Designing a minibinder for a cork oak Bet v I family protein

The target is a Bet v I/Major latex protein domain-containing protein from Quercus suber: MRSMKGEVVLNILAEKAWEMYRDNEVISKINPEMLAQAEYIQGDGNPGSLRVFKLGPVVDAAISNYVKESTEKIEKVEMGQSVTYRVIGGDLRRMYDPYRVTFTFIPVEGKENEMCLAEWKAEFEPLTPENASTIEGKRCCSRIPQVV

The starting design is a 71-residue minibinder: MLRRILAPFYHAVRKALMPLGPEGTLTSRNTYEDEDTGEVLEITINARFRRSADGRSLEIEPDVTRRRYRR

This is the structural model for those sequences.
Amino acid sequence: MRSMKGEVVLNILAEKAWEMYRDNEVISKINPEMLAQAEYIQGDGNPGSLRVFKLGPVVDAAISNYVKESTEKIEKVEMGQSVTYRVIGGDLRRMYDPYRVTFTFIPVEGKENEMCLAEWKAEFEPLTPENASTIEGKRCCSRIPQVV
Amino acid sequence: MLRRILAPFYHAVRKALMPLGPEGTLTSRNTYEDEDTGEVLEITINARFRRSADGRSLEIEPDVTRRRYRR
């Protein structure tokens, strides 16, 4: 089992960021370069819903060739705070299974009216050796970095 | 190798960046962990981004720093 977690500061209220992520029409209008399209093919965003994302074009990004589309099953929703989903289709499903992510939007203390922290935590298992070896500590190819 | 490491991250980051304005900078701190081997990879991404003048594309200039260790 592998895990990944990350965070980024956004100049938007946590509640607003949450509302935008649940609104398929906002997604394709605000930042089509990142997310070109989002659609619920089942449900409306509650647990059990199926959501398809199509990623936008990123100029000169070889990384974008790995993942262009994903189908996600929403497993848990904490209204105004977080969503947990499992990837069940698309490019990521062909690379990892399970692949589960929790997105959380956290108000920044002292600046709750201006910004939030978007946090994601993912757990996944690679389906093929190629996907397992991206961070694998191969003794011949990956070593403890020399200081300096 | 680095591009493969970023694949699951890039998907999540694209979702997180959806509410960004037309230009700016961002810092993202990421930790990848392999529970079977104890390998840890810490990845800091500092990126500059700018939406094209016609609004139809996004230019991203990432600067990636990584640190690898074992627990």
């Amino acid at each position: 089992m592998r895990s990944m977690k990350g965070e980024v500061v956004l100049n938007i209220l946590a509640e607003k960021a949450w509302e935008m992520y649940r609104d398929n029409e906002v997604i394709s209008k605000i930042n089509p370069e990142m997310l070109a399209q989002a659609e619920y093919i089942q449900g409306d965003g509650n647990p059990g819903s199926l959501r398809v994302f199509k990623l936008g074009p990123v100029v000169d990004a070889a990384i974008s060739n790995y993942v262009k589309e994903s189908t996600e099953k929403i497993e848990k929703v904490e209204m105004g705070q977080s969503v947990t989903y499992r990837v069940i289709g698309g490019d990521l499903r062909r690379m990892y299974d399970p692949y589960r992510v929790t997105f959380t939007f956290i108000p920044v203390e002292g600046k709750e009216n201006e910004m939030c922290l978007a946090e994601w935590k993912a757990e996944f298992e690679p389906l093929t050796p190629e996907n397992a070896s991206t961070i694998e500590g191969k003794r011949c190819c990956s070593r403890i970095p020399q200081v300096v | 190798m680095l591009r493969r490491i970023l694949a699951p991250f890039y998907h999540a980051v694209r979702k997180a960046l959806m509410p960004l304005g037309p230009e700016g900078t961002l810092t993202s701190r990421n930790t990848y962990e392999d529970e079977d081997t104890g390998e840890v990879l810490e990845i800091t991404i500092n990126a500059r981004f700018r939406r094209s003048a016609d609004g139809r594309s996004l230019e991203i200039e990432p600067d990636v720093t990584r640190r690898r260790y074992r627990r």

The binder has two helices and three strands. Its second helix lies against a largely nonpolar target surface that includes M34, L35, L55 and W120, while its first strand pairs with the target's N-terminal strand through backbone hydrogen bonds to S3, K5 and E7.

Every structure and binding effect here is a computational prediction, not a measurement. Each variant is built on the best design so far, the current lead, and compared with it. Substitutions always refer to the binder.

R29K/Y32E: keep or toss?

Result: Toss; predicted binding worsens. In the lead's first strand, R29 forms a salt bridge with target E7, and Y32 rests against target R2 and F124. The variant has no reliable pose, so its contacts are unknown. A charge beside F124's ring may be unwelcome, but either substitution could be responsible.

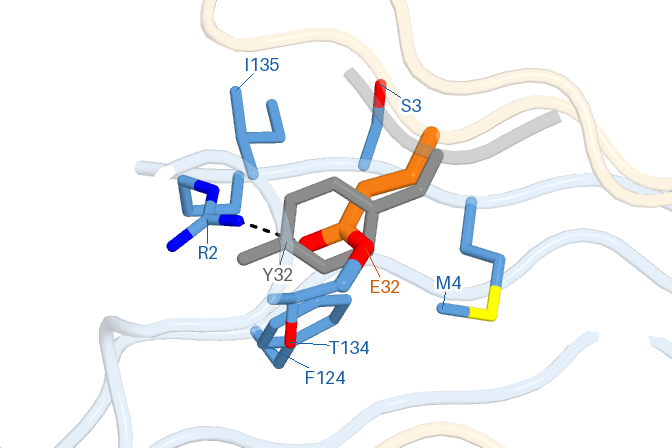
Y32E near target R2, M4 and F124, with the old side chain gray, the new one orange and target residues blue. Here and below, any dashes link polar atoms that lie close in one sampled model; a bond that most other predictions lack is treated as absent in the text.

What does S28K do to binding?

Result: Predicted binding is greatly reduced. Binder S28, also in the first strand, hydrogen-bonds to the backbone of target E7. Again the model cannot place the variant with confidence. A long, charged lysine probably cannot stand in for a small hydroxyl so close to the paired strands.

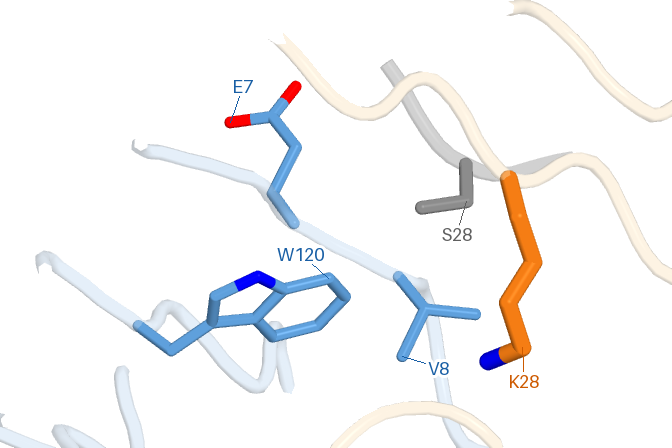
S28K, laid onto the earlier design's pose, near target E7, V8 and W120.

Is H11F beneficial, detrimental or neutral?

Result: Beneficial, the model predicts. In the second helix, H11 touches target L55, V67 and L92 and hydrogen-bonds to S70. Phenylalanine gives up that bond but keeps those neighbors and adds target F53 and E69. A nonpolar ring seems to suit this greasy pocket better than a polar one. H11F joins the current lead.

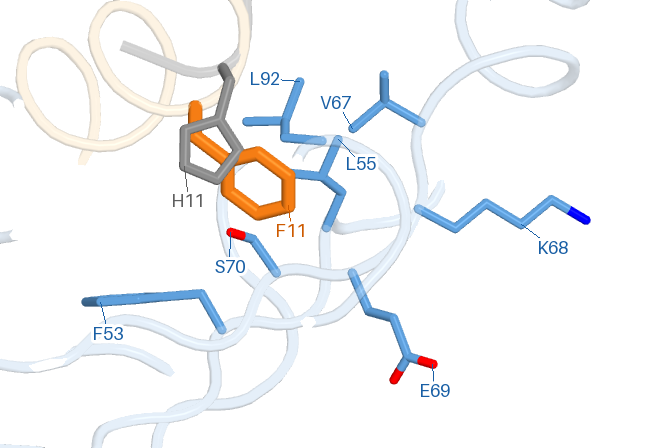
H11F among target F53, L55, V67, S70 and L92.

With V13L/P19L/R66L, is binding tightened or loosened?

Result: Tightened, going by the prediction. At the end of the second helix, P19 touches target L10 and M20; leucine reaches A17 and F105 as well. Binder L13 sits on target W120 as valine did, and position 66 in the third strand has no steady contact either way. Fuller nonpolar packing at 19 is a plausible cause, though no variant isolates it. All three carry forward.

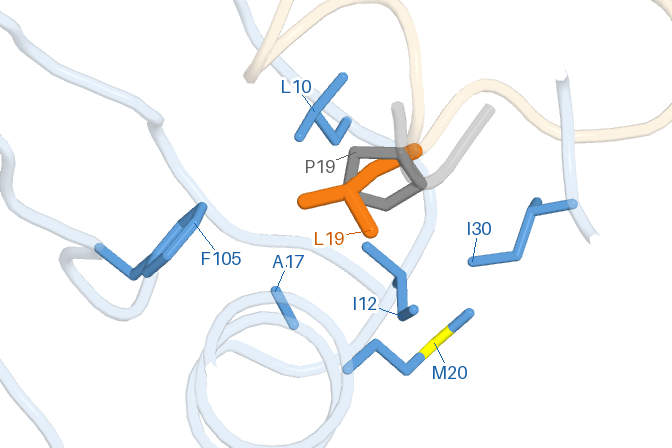
P19L beside target L10, A17, M20 and F105.

True or false: does P8E/S57E/E59I strengthen binding?

Result: False; predicted binding weakens. Binder P8, in the loop between the helices, contacts target M4, Y96 and F124, and its backbone hydrogen-bonds to Y99. Glutamate bonds to Y96 and touches L92 but loses Y99 and F124. In the third strand, S57E loses a contact with target E33, while position 59 has no steady partner. The three effects cannot be separated here.

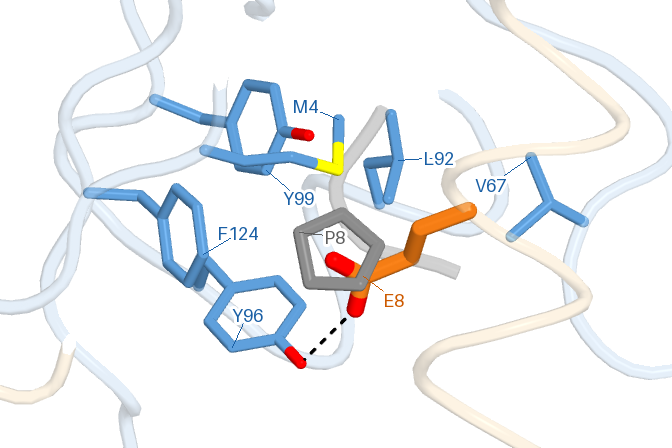
P8E near target M4, L92, Y96, Y99 and F124.

Which way does affinity move with V64I?

Result: Downward, as computed. Neither side chain makes steady target contact from this third-strand position. Elsewhere, binder M18 loses its backbone hydrogen bond to target N31, and L19 loses target A17. The contacts do not explain how one extra carbon causes this.

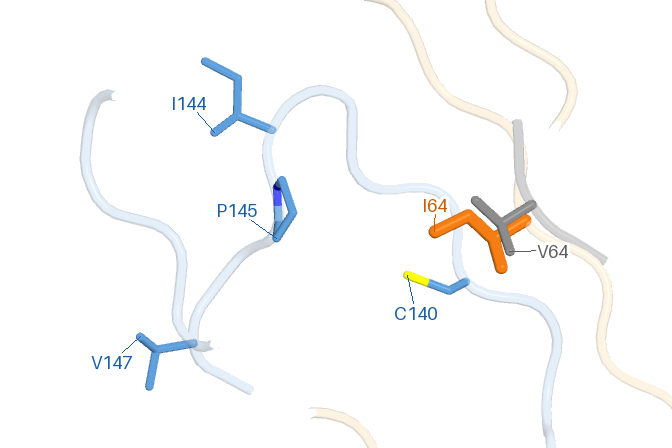
V64I with target C140, I144, P145 and V147.

T31R: keep or toss?

Result: Either; predicted binding is about the same, and the lead retains threonine. Both residues lie against target K5 and pair with its backbone. This first-strand position seems to work mainly through its main chain, which arginine supplies equally well.

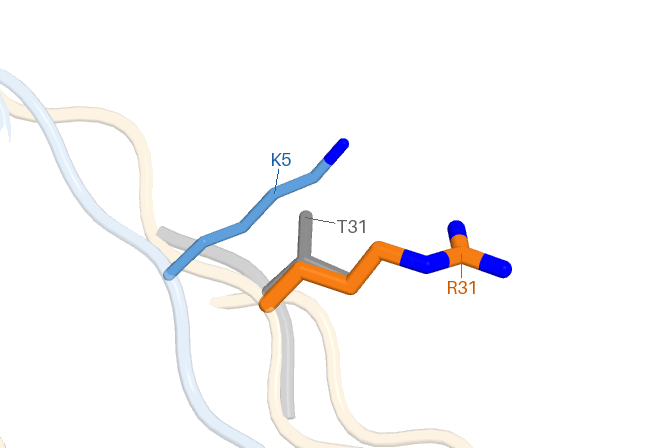
T31R beside target K5.

What is the binding consequence of P8Y/E39T?

Result: Reduced binding is predicted. Tyrosine in the binder's loop contacts target M4, Y99, A122 and F124, but Y96 and the backbone bond to Y99 are lost. Position 39, in the second strand, only grazes the target near I135 before and after. Replacing proline is the likelier cause, though it is not isolated.

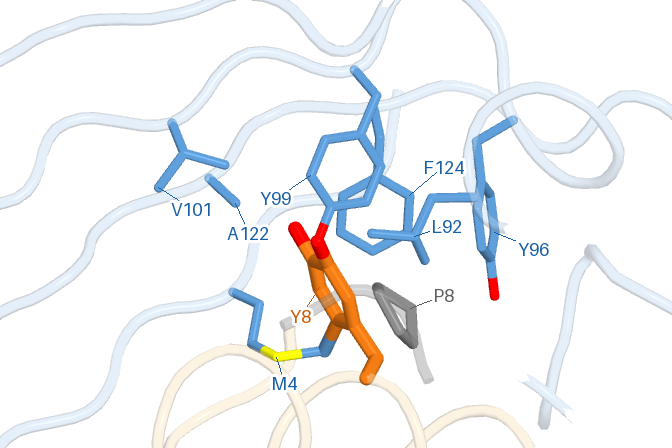
P8Y among target M4, Y96, Y99, A122 and F124.

Which label fits R3S/S28G: beneficial, detrimental or neutral?

Result: Strongly detrimental in the model. In the first helix, R3S loses a hydrogen bond to target Y66 while still touching it. S28G loses the bond to target E7's backbone and the contact with V8, and binder R29 and E35 lose their backbone pairing with the target. Flexible glycine may loosen the strand, although R3S could share the blame.

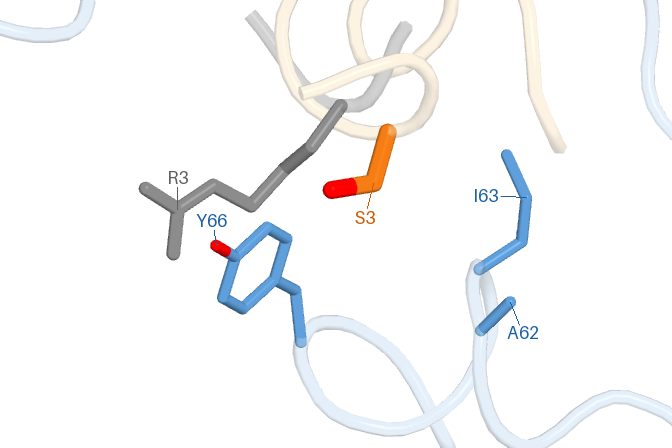
R3S near target A62, I63 and Y66.

Does P8E on its own tighten or loosen binding?

Result: It is predicted to loosen it. Glutamate again gains a bond to target Y96 and loses Y99 and F124, while binder F11 loses target F53 and L92. This substitution is therefore harmful without the other two, perhaps because proline's rigid ring helps position the following helix.

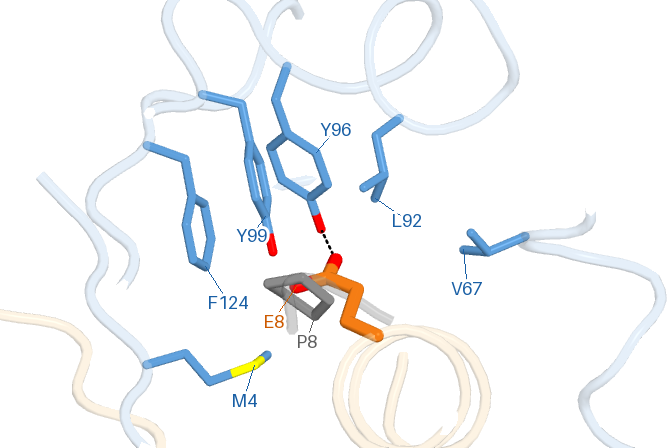
P8E alone, with target M4, L92, Y96, Y99 and F124.

True or false: does Y10Q/V64D/R68D strengthen binding?

Result: False; predicted binding is far weaker. In the second helix, Y10 contacts target L55 and I63, but glutamine keeps only I63. In the third strand, D64 just brushes target P145, and R68D loses a hydrogen bond to target T134's backbone. Lost aromatic packing and two aspartates, which are poor strand formers, could all contribute.

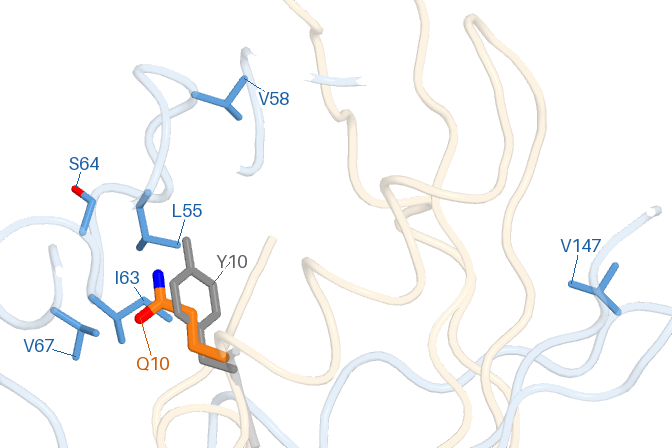
Y10Q near target L55, V58, I63 and V67.

Which direction does affinity take with Y32V/E59I?

Result: Upward, by prediction. Binder Y32 hydrogen-bonds to target R2 and contacts F124 and T134. Valine keeps F124 and exchanges the others for M4, while binder I59 only skims target V147. Both new residues favor strands, and valine may fit the nonpolar M4 and F124 patch better. The credit cannot be divided, and both enter the current lead.

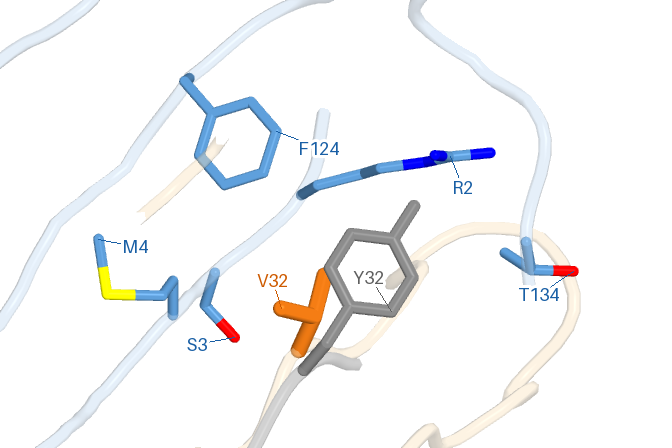
Y32V near target R2, M4, F124 and T134.

I60M: keep or toss?

Result: Either; computed binding is essentially unaffected, so isoleucine stays. In the third strand, I60 rests on target M34. Methionine loses that contact, as does binder L58, but position 60 now pairs its backbone with target V59. The gains and losses may simply cancel.

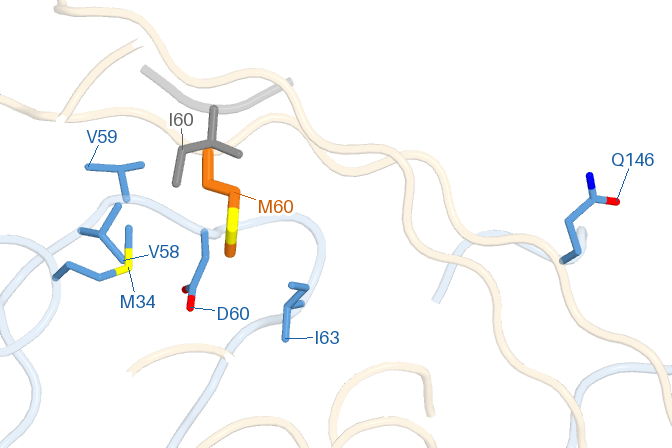
I60M near target M34, V58, V59 and D60.

What does P8E/A12N/S57E do to binding?

Result: Predicted binding falls sharply. Binder E8 once more trades target Y99 and F124 for contacts around Y96. In the second helix, N12 sits against target F103 and W120 as alanine did, with no hydrogen bond for its amide. S57E loses only a faint touch on target V148. An unsatisfied polar group may compound the cost of replacing proline.

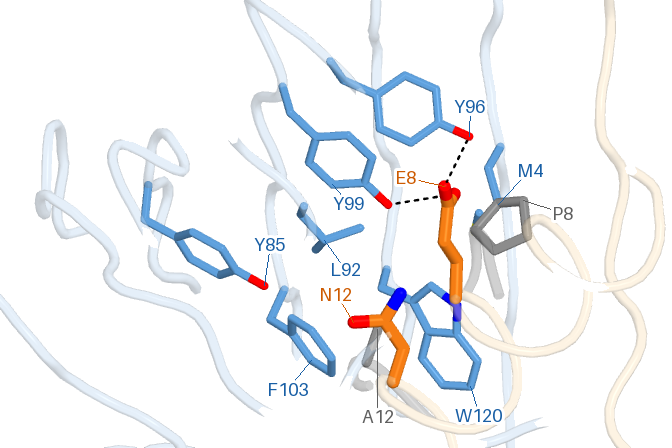
P8E and A12N near target Y96, Y99, F103 and W120, with the old binder laid onto the new pose.

Is P8E/A12N/I60M beneficial, detrimental or neutral?

Result: Highly detrimental, as modelled. Binder E8 loses target Y99 and F124, N12 again finds no hydrogen bond, and M60 pairs with target V59. Binder F11 also loses target F53 and L92. Since I60M is neutral alone, suspicion falls on the pair shared with the previous variant.

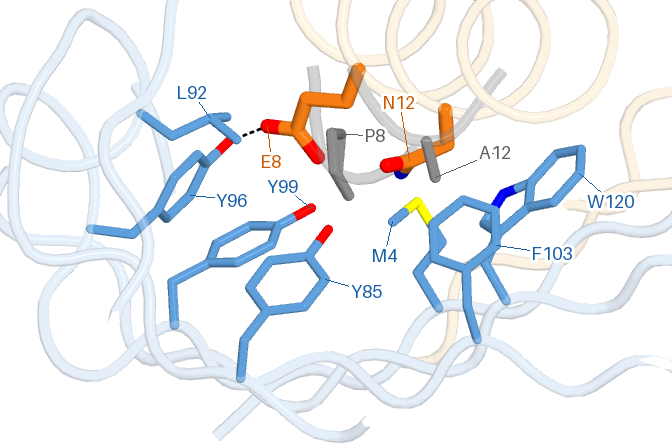
P8E and A12N among target M4, Y85, Y96 and W120, with the old binder laid onto the new pose.

With A12N/T31R, is binding tightened or loosened?

Result: Seemingly neither in the prediction, and the lead stands. Binder R31 keeps its backbone pairing with target K5. With P8 in place, N12 hydrogen-bonds to target Y85 and Y99 while still touching F103 and W120. Asparagine appears tolerable here when its amide finds partners.

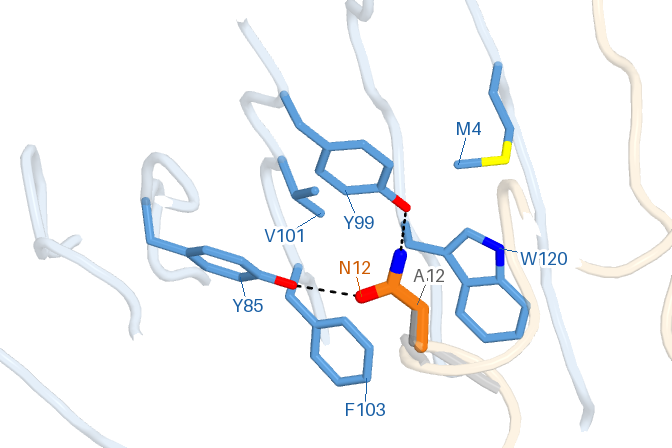
A12N among target Y85, Y99, F103 and W120.

True or false: does P8R strengthen binding?

Result: False; predicted binding is much weaker. Arginine keeps target F124 and the backbone bond to Y99, and adds hydrogen bonds to Y96 and the backbones of N131 and S133. Farther along the helix, however, binder M18 loses target Y21 and N31, and L19 loses A17. The local contacts do not explain the drop, which again suggests that proline matters for its shape.

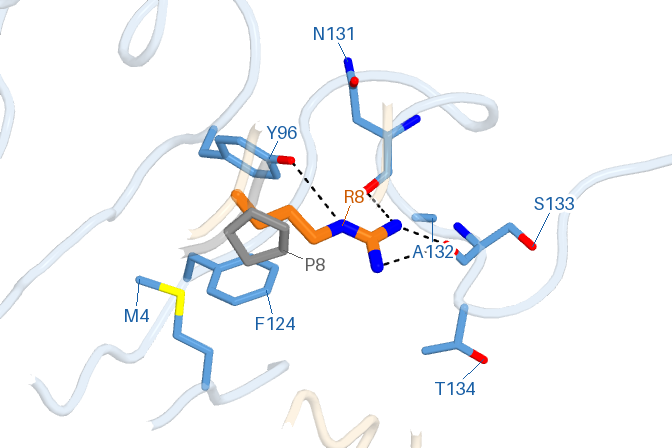
P8R near target Y96, F124, N131 and S133.

The best design overall carries H11F/V13L/P19L/Y32V/E59I/R66L. It has a confidently modelled interface and is predicted to bind far better than the start.

Its sequence is: MLRRILAPFYFALRKALMLLGPEGTLTSRNTVEDEDTGEVLEITINARFRRSADGRSLIIEPDVTLRRYRR

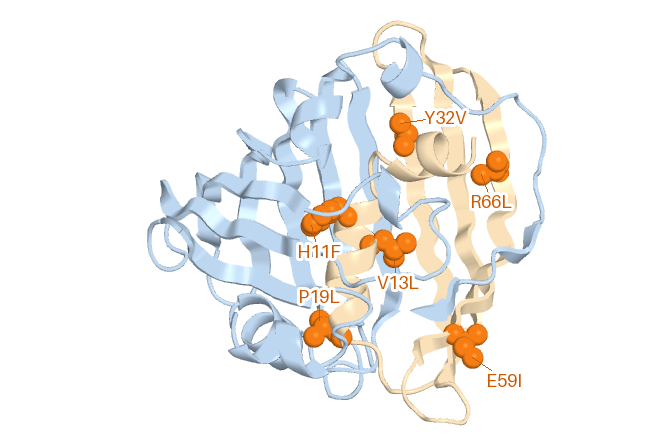
The final complex, with the target pale blue, the binder pale orange and the side chains that differ from the start as orange spheres.

The predictions favor a binder that fills this target's nonpolar pockets from the second helix. The clearest case is phenylalanine at binder position 11, against target F53, L55 and L92. Leucines at 13 and 19 and valine at 32 also suit their nonpolar surroundings, though each arrives with other substitutions. Polar anchors remain throughout, including binder K15 with target E72 and binder R51 with target E33, but these are never varied.

The predictions also favor proline at binder position 8 and a first strand that stays paired with the target, with serine's small hydroxyl at 28. Binder positions 31 and 60 tolerate the alternatives tried, and 12 accepts alanine or a hydrogen-bonded asparagine. The changes to avoid are replacing P8 or S28, enlarging V64 to isoleucine, and combining the loss of Y10's ring with aspartates in the third strand. As P8R shows, extra hydrogen bonds need not mean tighter predicted binding.